The difficulty with this site is that it is greasy and charged at once. The target's helices present a broad patch of oily and aromatic side chains, with arginines and an aspartate set among them. A binder has to cover the grease, and at each charged spot it can either offer an opposite charge or lay carbon alongside.

The target is a CID domain-containing protein from Bilateria; domains of this family are best known for recognizing the tail of RNA polymerase II. The binder is a 63-residue minibinder. Every structure and every outcome below is a computer prediction, and nothing was measured in a lab.

Target sequence: MDVVKSFNDELSGIYEAKPPISRAKMSSLTKKAIKGIKFYKHIVQSVEKFVQKCRPEYKVPGLYVIDSVVRQSRHQFGAEKDVFMPRLCKNIITTFQHIYKCPEETSRRR

Starting binder sequence: MHKTVEELADEFFDRLREIRDKHAGDPGSRKQEKAEIMEALKVFIPAAQVAKINEAIEALRNQ

Co-folded model of the target and the binder:
Amino acid sequence: MDVVKSFNDELSGIYEAKPPISRAKMSSLTKKAIKGIKFYKHIVQSVEKFVQKCRPEYKVPGLYVIDSVVRQSRHQFGAEKDVFMPRLCKNIITTFQHIYKCPEETSRRR
Amino acid sequence: MHKTVEELADEFFDRLREIRDKHAGDPGSRKQEKAEIMEALKVFIPAAQVAKINEAIEALRNQ
Repeated sequence: MDVVKSFNDELSGIYEAKPPISRAKMSSLTKKAIKGIKFYKHIVQSVEKFVQKCRPEYKVPGLYVIDSVVRQSRHQFGAEKDVFMPRLCKNIITTFQHIYKCPEETSRRR
Repeated sequence: MHKTVEELADEFFDRLREIRDKHAGDPGSRKQEKAEIMEALKVFIPAAQVAKINEAIEALRNQ
């Protein structure tokens, strides 16, 4: 779990500069996510929470982090062995909804 | 025949990369970059929410 904490600390560091994320920061985030592949569920959850909670100017940076991690995972392990995209897809509709925040007819509206 | 969520996600991230490359090195086009990304996100948004996305896209394009 230390690798998950290291990834989360690096992810929080995105707020230290204006977008876009530097090439060095993106490379660091991507390397840490791949190093933590045993805990991919936690890594994906961290990115999902980042997209959910971040200020609007960081929503697009969050998408680019996901893209970078998935591309590296597919390059390094092959598309059939990539665990990140399938895990992300379990909640992708909900995660992307936070970019556009829409009223629900359910408990959120009432 | 409907595309799976993973197929839609693959197409979205391919498009996302194209958009990033188009706007690379141009901080003045950041709002247009976001508008193009939001347009691409429509494939994941229920029809009732698309109007809200269109409002946001127009706001970005009018700046």

Two binder helices make the contacts. In the starting model, helix 1 lays Phe12, Phe13 and Leu16 over the target's Leu63, Tyr64, Asp67 and Phe96, while Asp10 forms a salt bridge with the target's Arg74. Helix 2 sets Leu41 and Phe44 against the target's Ile92, Ile93, Phe96 and Ile99, with Met38, Ile45 and Ile53 on its Tyr100. Each round below is compared with the template, meaning the best design up to that point.

Round 1: A9K

The replacement A9K, on helix 1, made a far poorer predicted binder, so the template stayed as it was. Ala9 is a small residue resting on the target's Met85. Lys9 still touched Met85 and reached Cys89 too, but the whole binder shifted in the model, and Val5 and Glu6 both lost their contact with Cys89. The likely reason is size and charge: a long, charged chain had to fit where a methyl group had been.

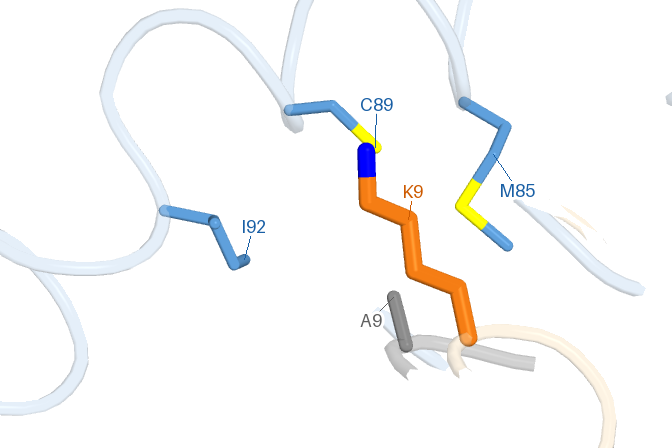
Close-up of A9K, with the old side chain in gray, the new one in orange, and the target's Met85, Cys89 and Ile92 in blue. Only one of the repeated predictions is pictured each time, with dashes for its possible hydrogen bonds; the text goes by what most predictions agree on, which may be fewer bonds.

Round 2: L16Y

L16Y, further along helix 1, was inferior by the score, and the template was kept. Leu16 sits on the target's Leu63 and Tyr64. Tyr16 held both and added Asp67, yet neighbors paid for it: the binder's Phe13 lost the target's Leu88, and Phe44 lost Ile92. Perhaps the bulkier ring disturbed the packing around it, since its own contacts did not suffer.

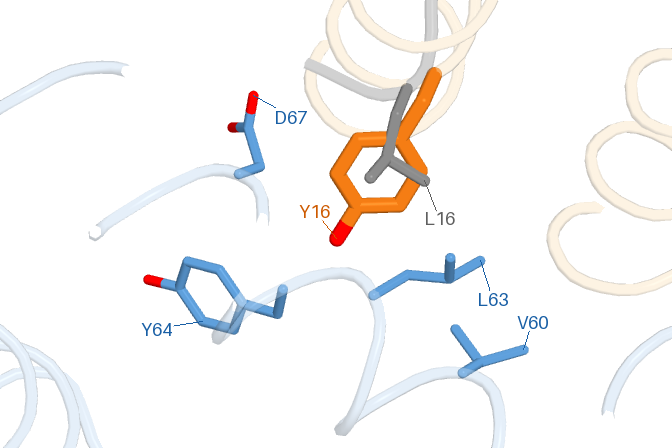
Close-up of L16Y with the target's Val60, Leu63, Tyr64 and Asp67.

Round 3: F13M + L16I + I37A

Three replacements came together here, F13M and L16I on helix 1 and I37A on helix 2, and the trio was computed to be unfavorable. The template did not change. Phe13 had touched the target's Ile66, Asp67, Met85, Leu88 and Phe96; Met13 kept only the first three. Ile16 gave up Leu63 and picked up Asp67. Ala37 only grazed Val60, which Ile37 had packed against. A general loss of oily contact would fit the result, though the round cannot say which replacement mattered most.

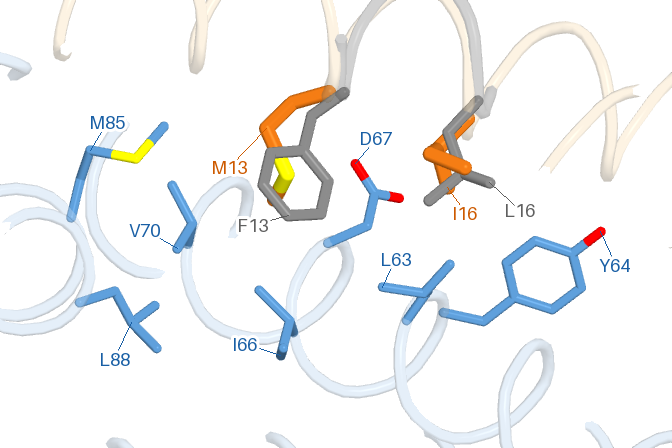
Close-up of F13M and L16I with the target's Leu63, Tyr64, Ile66, Asp67, Val70, Met85 and Leu88.

Round 4: I37F

With I37F alone, the design was more likely to bind, by the model, and it became the new template. Residue 37 is on helix 2, where both Ile and Phe packed on the target's Val60. Elsewhere, the binder's Ile45 gained Phe96 and Gln97 and Lys42 gained Tyr100, while Glu33 lost its hydrogen bond to Tyr64 and Phe44 lost Ile93. These mixed changes do not clearly explain the gain.

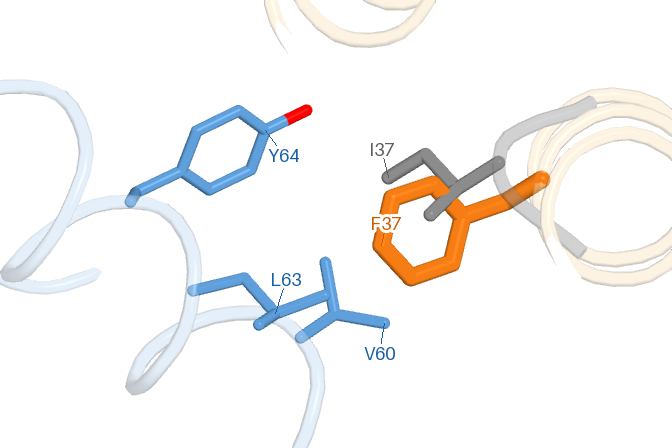
Close-up of I37F with the target's Val60, Leu63 and Tyr64.

Round 5: F44Y

F44Y left the prediction about where it was, and the template was retained. Phe44, on helix 2, lies against the target's Ile92 and Phe96, and Tyr44 did the same. The two side chains share an aromatic ring and differ by one hydroxyl, which the model seems to tolerate here.

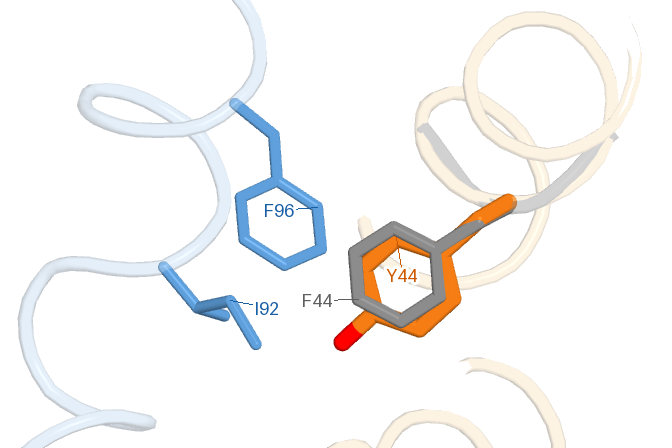
Close-up of F44Y with the target's Ile92 and Phe96.

Round 6: E6M + D10L + K42R

This set, E6M and D10L on helix 1 with K42R on helix 2, was superior by the score and was carried forward as the template. Glu6 and Asp10 had each formed a salt bridge with the target's Arg74, and both bridges went. In exchange, Met6 packed on Met85, Pro86 and Cys89, and Leu10 lay along Arg74 and Met85. Arg42 stayed on Tyr100, as Lys42 had, and kept the positive charge. One inference is that oily cover at this edge can make up for lost charge pairing, but the three replacements were not separated.

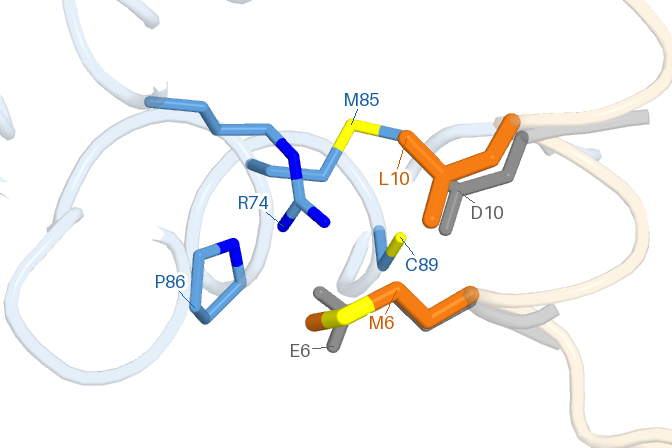
Close-up of E6M and D10L with the target's Arg74, Met85, Pro86 and Cys89.

Round 7: K34H

K34H was neither a better nor a poorer predicted binder, so nothing was carried forward. In this template Lys34, on helix 2, had no steady contact with the target, and His34 had none either. The binder's Phe13 lost its contact with Phe96, without a visible cost in the prediction. A side chain that meets nothing would be expected to matter little.

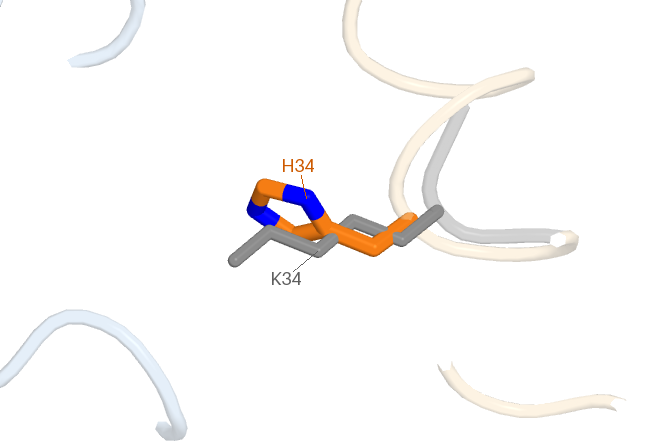
Close-up of K34H, where no target residue is close enough to be drawn.

Round 8: H2K + R20H + K34H

Adding H2K, in the loop before helix 1, and R20H, near the end of that helix, to K34H again came out level with the template, which stayed in place. Residue 2 touched nothing before or after. Arg20 had packed on the target's Tyr64, and His20 did too, while His34 only brushed Glu104. Leu16 lost a hydrogen bond from its backbone to Tyr64. With the side-chain contacts so little altered, a flat result is unsurprising.

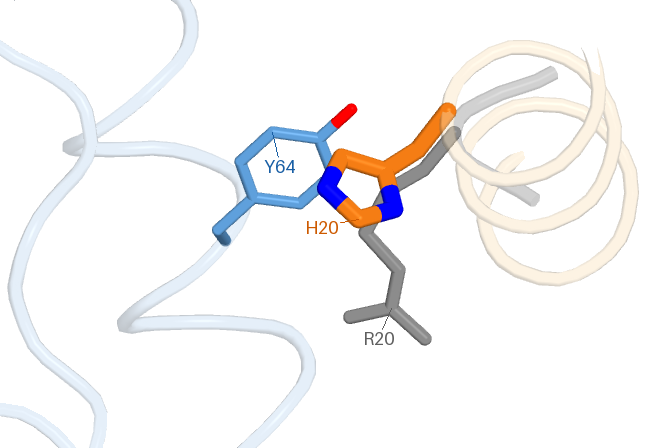
Close-up of R20H with the target's Tyr64.

Round 9: V5M + R42W + I45H

V5M on helix 1, combined with R42W and I45H on helix 2, was expected to hurt binding, and the template was left alone. Met5 kept Cys89 and added the target's Ile92 and Ile93. On the other helix, Trp42 lost the contact with Tyr100 that Arg42 had made, and His45 held Tyr100 but dropped Phe96 and Gln97. The more polar His may suit this oily spot less well than Ile, though the blame cannot be divided among the three.

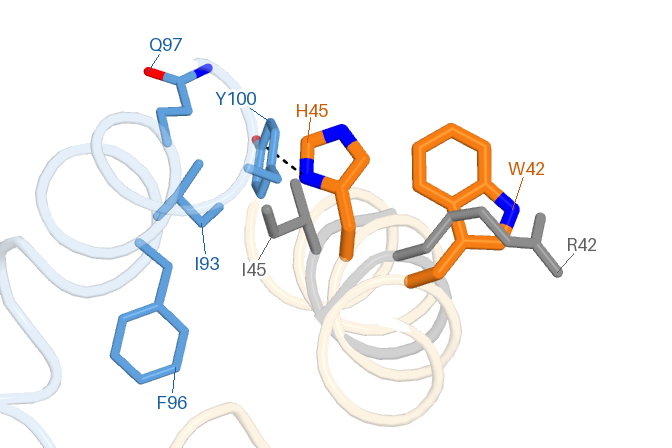
Close-up of R42W and I45H with the target's Ile93, Phe96, Gln97 and Tyr100.

Round 10: L16P + R20Y + F44M

L16P and R20Y on helix 1, with F44M on helix 2, were together much less likely to bind, by the model, and the template stood. Pro16 lost the target's Leu63 and the backbone hydrogen bond to Tyr64, and the binder moved from its place. Tyr20 kept Tyr64 and added the target's Arg23, while Met44 held Phe96 but not Ile92. Proline is a poor fit inside a helix, so L16P is a reasonable suspect, but only a suspect.

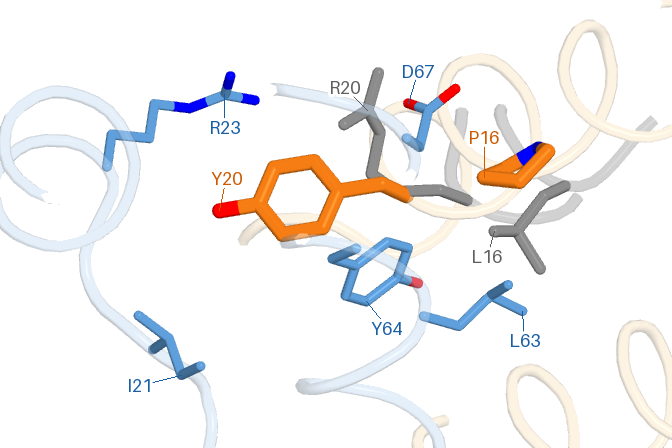
Close-up of L16P and R20Y with the target's Ile21, Arg23, Leu63, Tyr64 and Asp67.

Round 11: H2K + R20H + F37I

H2K and R20H returned, this time with F37I on helix 2, and the combination was computed to be favorable; it became the template. Phe37 had touched the target's Val60 and Tyr64, and Ile37 kept only Tyr64. His20 stayed on Tyr64, Leu16 gained Asp67, and Arg30 gained Pro20. In round 8 the first two replacements came with K34H and gave no gain, which hints that F37I helped, without proving it. Phe had been preferred over Ile at this position in an earlier template, so the choice appears to depend on its surroundings, and the contacts do not show why.

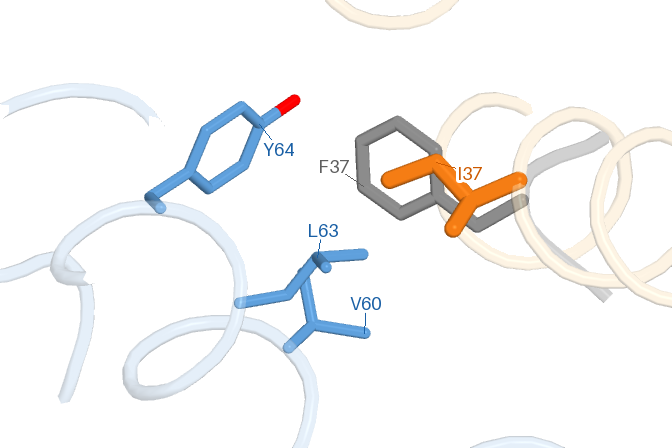
Close-up of F37I with the target's Val60, Leu63 and Tyr64.

Round 12: R17M + I37F + A48S

R17M on helix 1, with I37F and A48S on helix 2, was inferior by a wide margin, and the template was kept. Arg17 had formed a salt bridge with the target's Asp67, although it also sat near the like-charged Arg71. Ile37 had rested on Tyr64, and Ala48 on Ile93. The model could not settle on a placement for the variant, so its new contacts cannot be read. Met carries no charge to pair with Asp67, which may be part of the trouble.

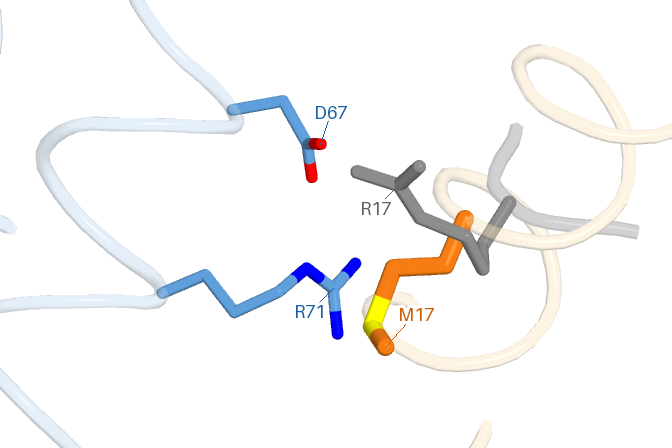
Close-up of R17M, the variant laid onto the earlier design's pose, with the target's Asp67 and Arg71.

Round 13: M6Q

M6Q, on helix 1, made no real difference to the prediction, and Met6 remained in the template. Gln6 still packed on the target's Met85 and Cys89 but lost Pro86, and the binder's Arg30 let go of Pro20. Gln is similar in length to Met, which may be why most of the contact survived the added polarity.

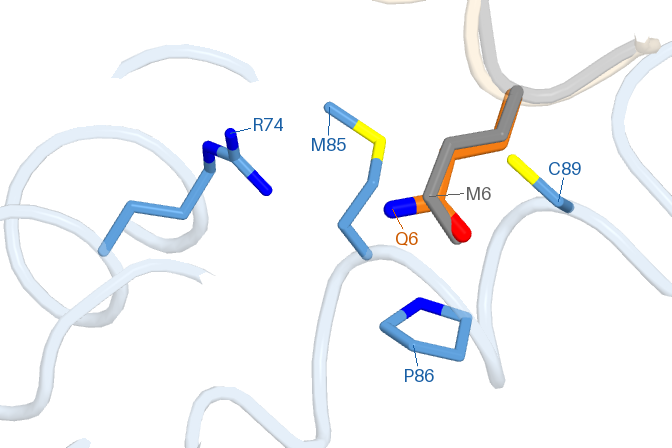
Close-up of M6Q with the target's Arg74, Met85, Pro86 and Cys89.

Round 14: L41E

L41E, in helix 2, was expected to hurt binding badly, and the template was unchanged. Leu41 packs on the target's Phe96, Ile99 and Tyr100; Glu41 touched only Ile99. On helix 1, Phe12 lost Leu63, and Leu16 lost Tyr64 and Asp67. A new hydrogen bond from Lys52 to the backbone of the target's Lys90 did not make up for this. The natural inference is that a negative charge is badly placed among oily and aromatic neighbors.

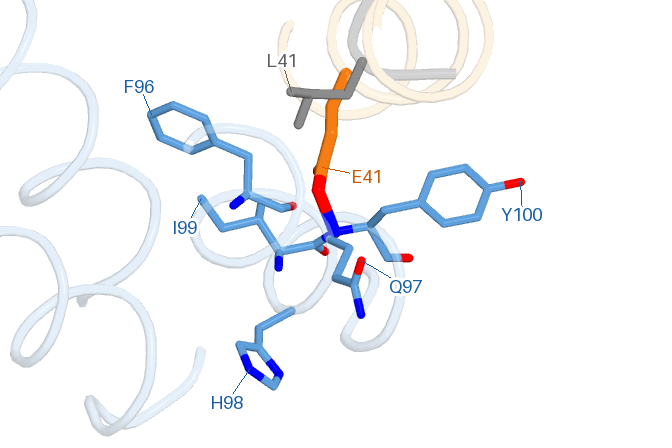
Close-up of L41E with the target's Phe96, Gln97, His98, Ile99 and Tyr100.

Round 15: L16F + I37W + L41Q

L16F on helix 1, joined by I37W and L41Q on helix 2, gave a far poorer predicted binder, and the template remained. Leu16 had covered the target's Leu63, Tyr64 and Asp67, Ile37 its Tyr64, and Leu41 its Phe96, Ile99 and Tyr100. No reliable placement emerged for the variant, so there are no new contacts to compare. Two larger rings and a polar group entering an oily interface could plausibly upset it, in shares that cannot be told apart.

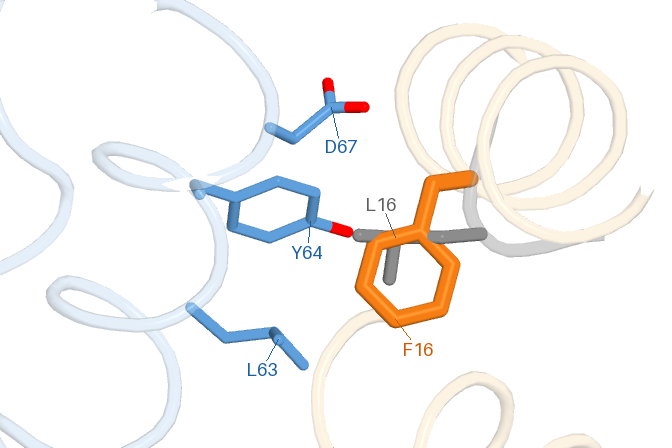
Close-up of L16F, the variant laid onto the earlier design's pose, with the target's Leu63, Tyr64 and Asp67.

Round 16: L10N + L41F + A48P

L10N on helix 1, with L41F and A48P on helix 2, was computed to be strongly unfavorable, so the template held. Asn10 barely reached the target's Arg74 and Met85, where Leu10 had packed. Phe41 kept all of Leu41's contacts and added Leu63. Pro48 lost Ile93, while Arg42 came off Tyr100 and Phe44 off Ile92. Proline within helix 2 may have disturbed its neighbors, but the round does not isolate it.

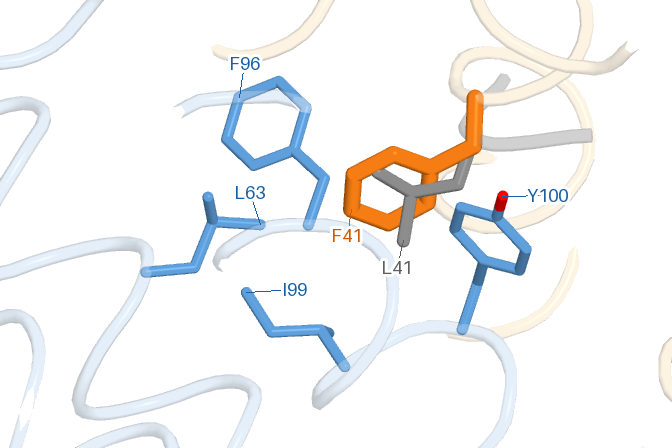
Close-up of L41F with the target's Leu63, Phe96, Ile99 and Tyr100.

The overall best

The best design was the one from round 11, predicted to be a far better binder than the start. It differs from the start by H2K, E6M, D10L, R20H and K42R, with Ile again at position 37.

Final binder sequence: MKKTVMELALEFFDRLREIHDKHAGDPGSRKQEKAEIMEALRVFIPAAQVAKINEAIEALRNQ

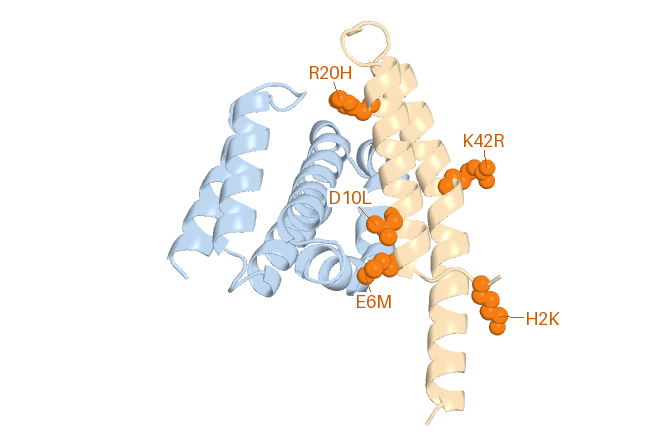
The whole final complex, with the target in pale blue, the binder in pale orange, and the side chains that differ from the start as orange spheres.

What this target wants from a binder

The predictions favor an oily core shared by two helices. On helix 1, Phe12, Phe13 and Leu16 cover the target's Leu63, Tyr64, Met85, Leu88 and Phe96. Leu16 is the best supported of these: Tyr alone was worse, and Ile, Pro and Phe each appeared in losing combinations. On helix 2, Leu41 needs to stay oily, since Glu alone was strongly unfavorable. Position 44 accepts Phe or Tyr against Ile92 and Phe96, and Ile45 suits the stretch from Phe96 to Tyr100.

Near Met85, keep Ala9 small. Leu10 looks better than a polar residue there, though it was only ever tested in company. Position 6 is more forgiving, with Met and Gln level. Arg17, facing Asp67, is worth keeping, on the evidence of one mixed round. Position 37 depends on context, so retest it whenever its neighbors change.

Avoid putting charge into the oily center, adding bulk where a small residue fits, and, more tentatively, placing proline within either helix.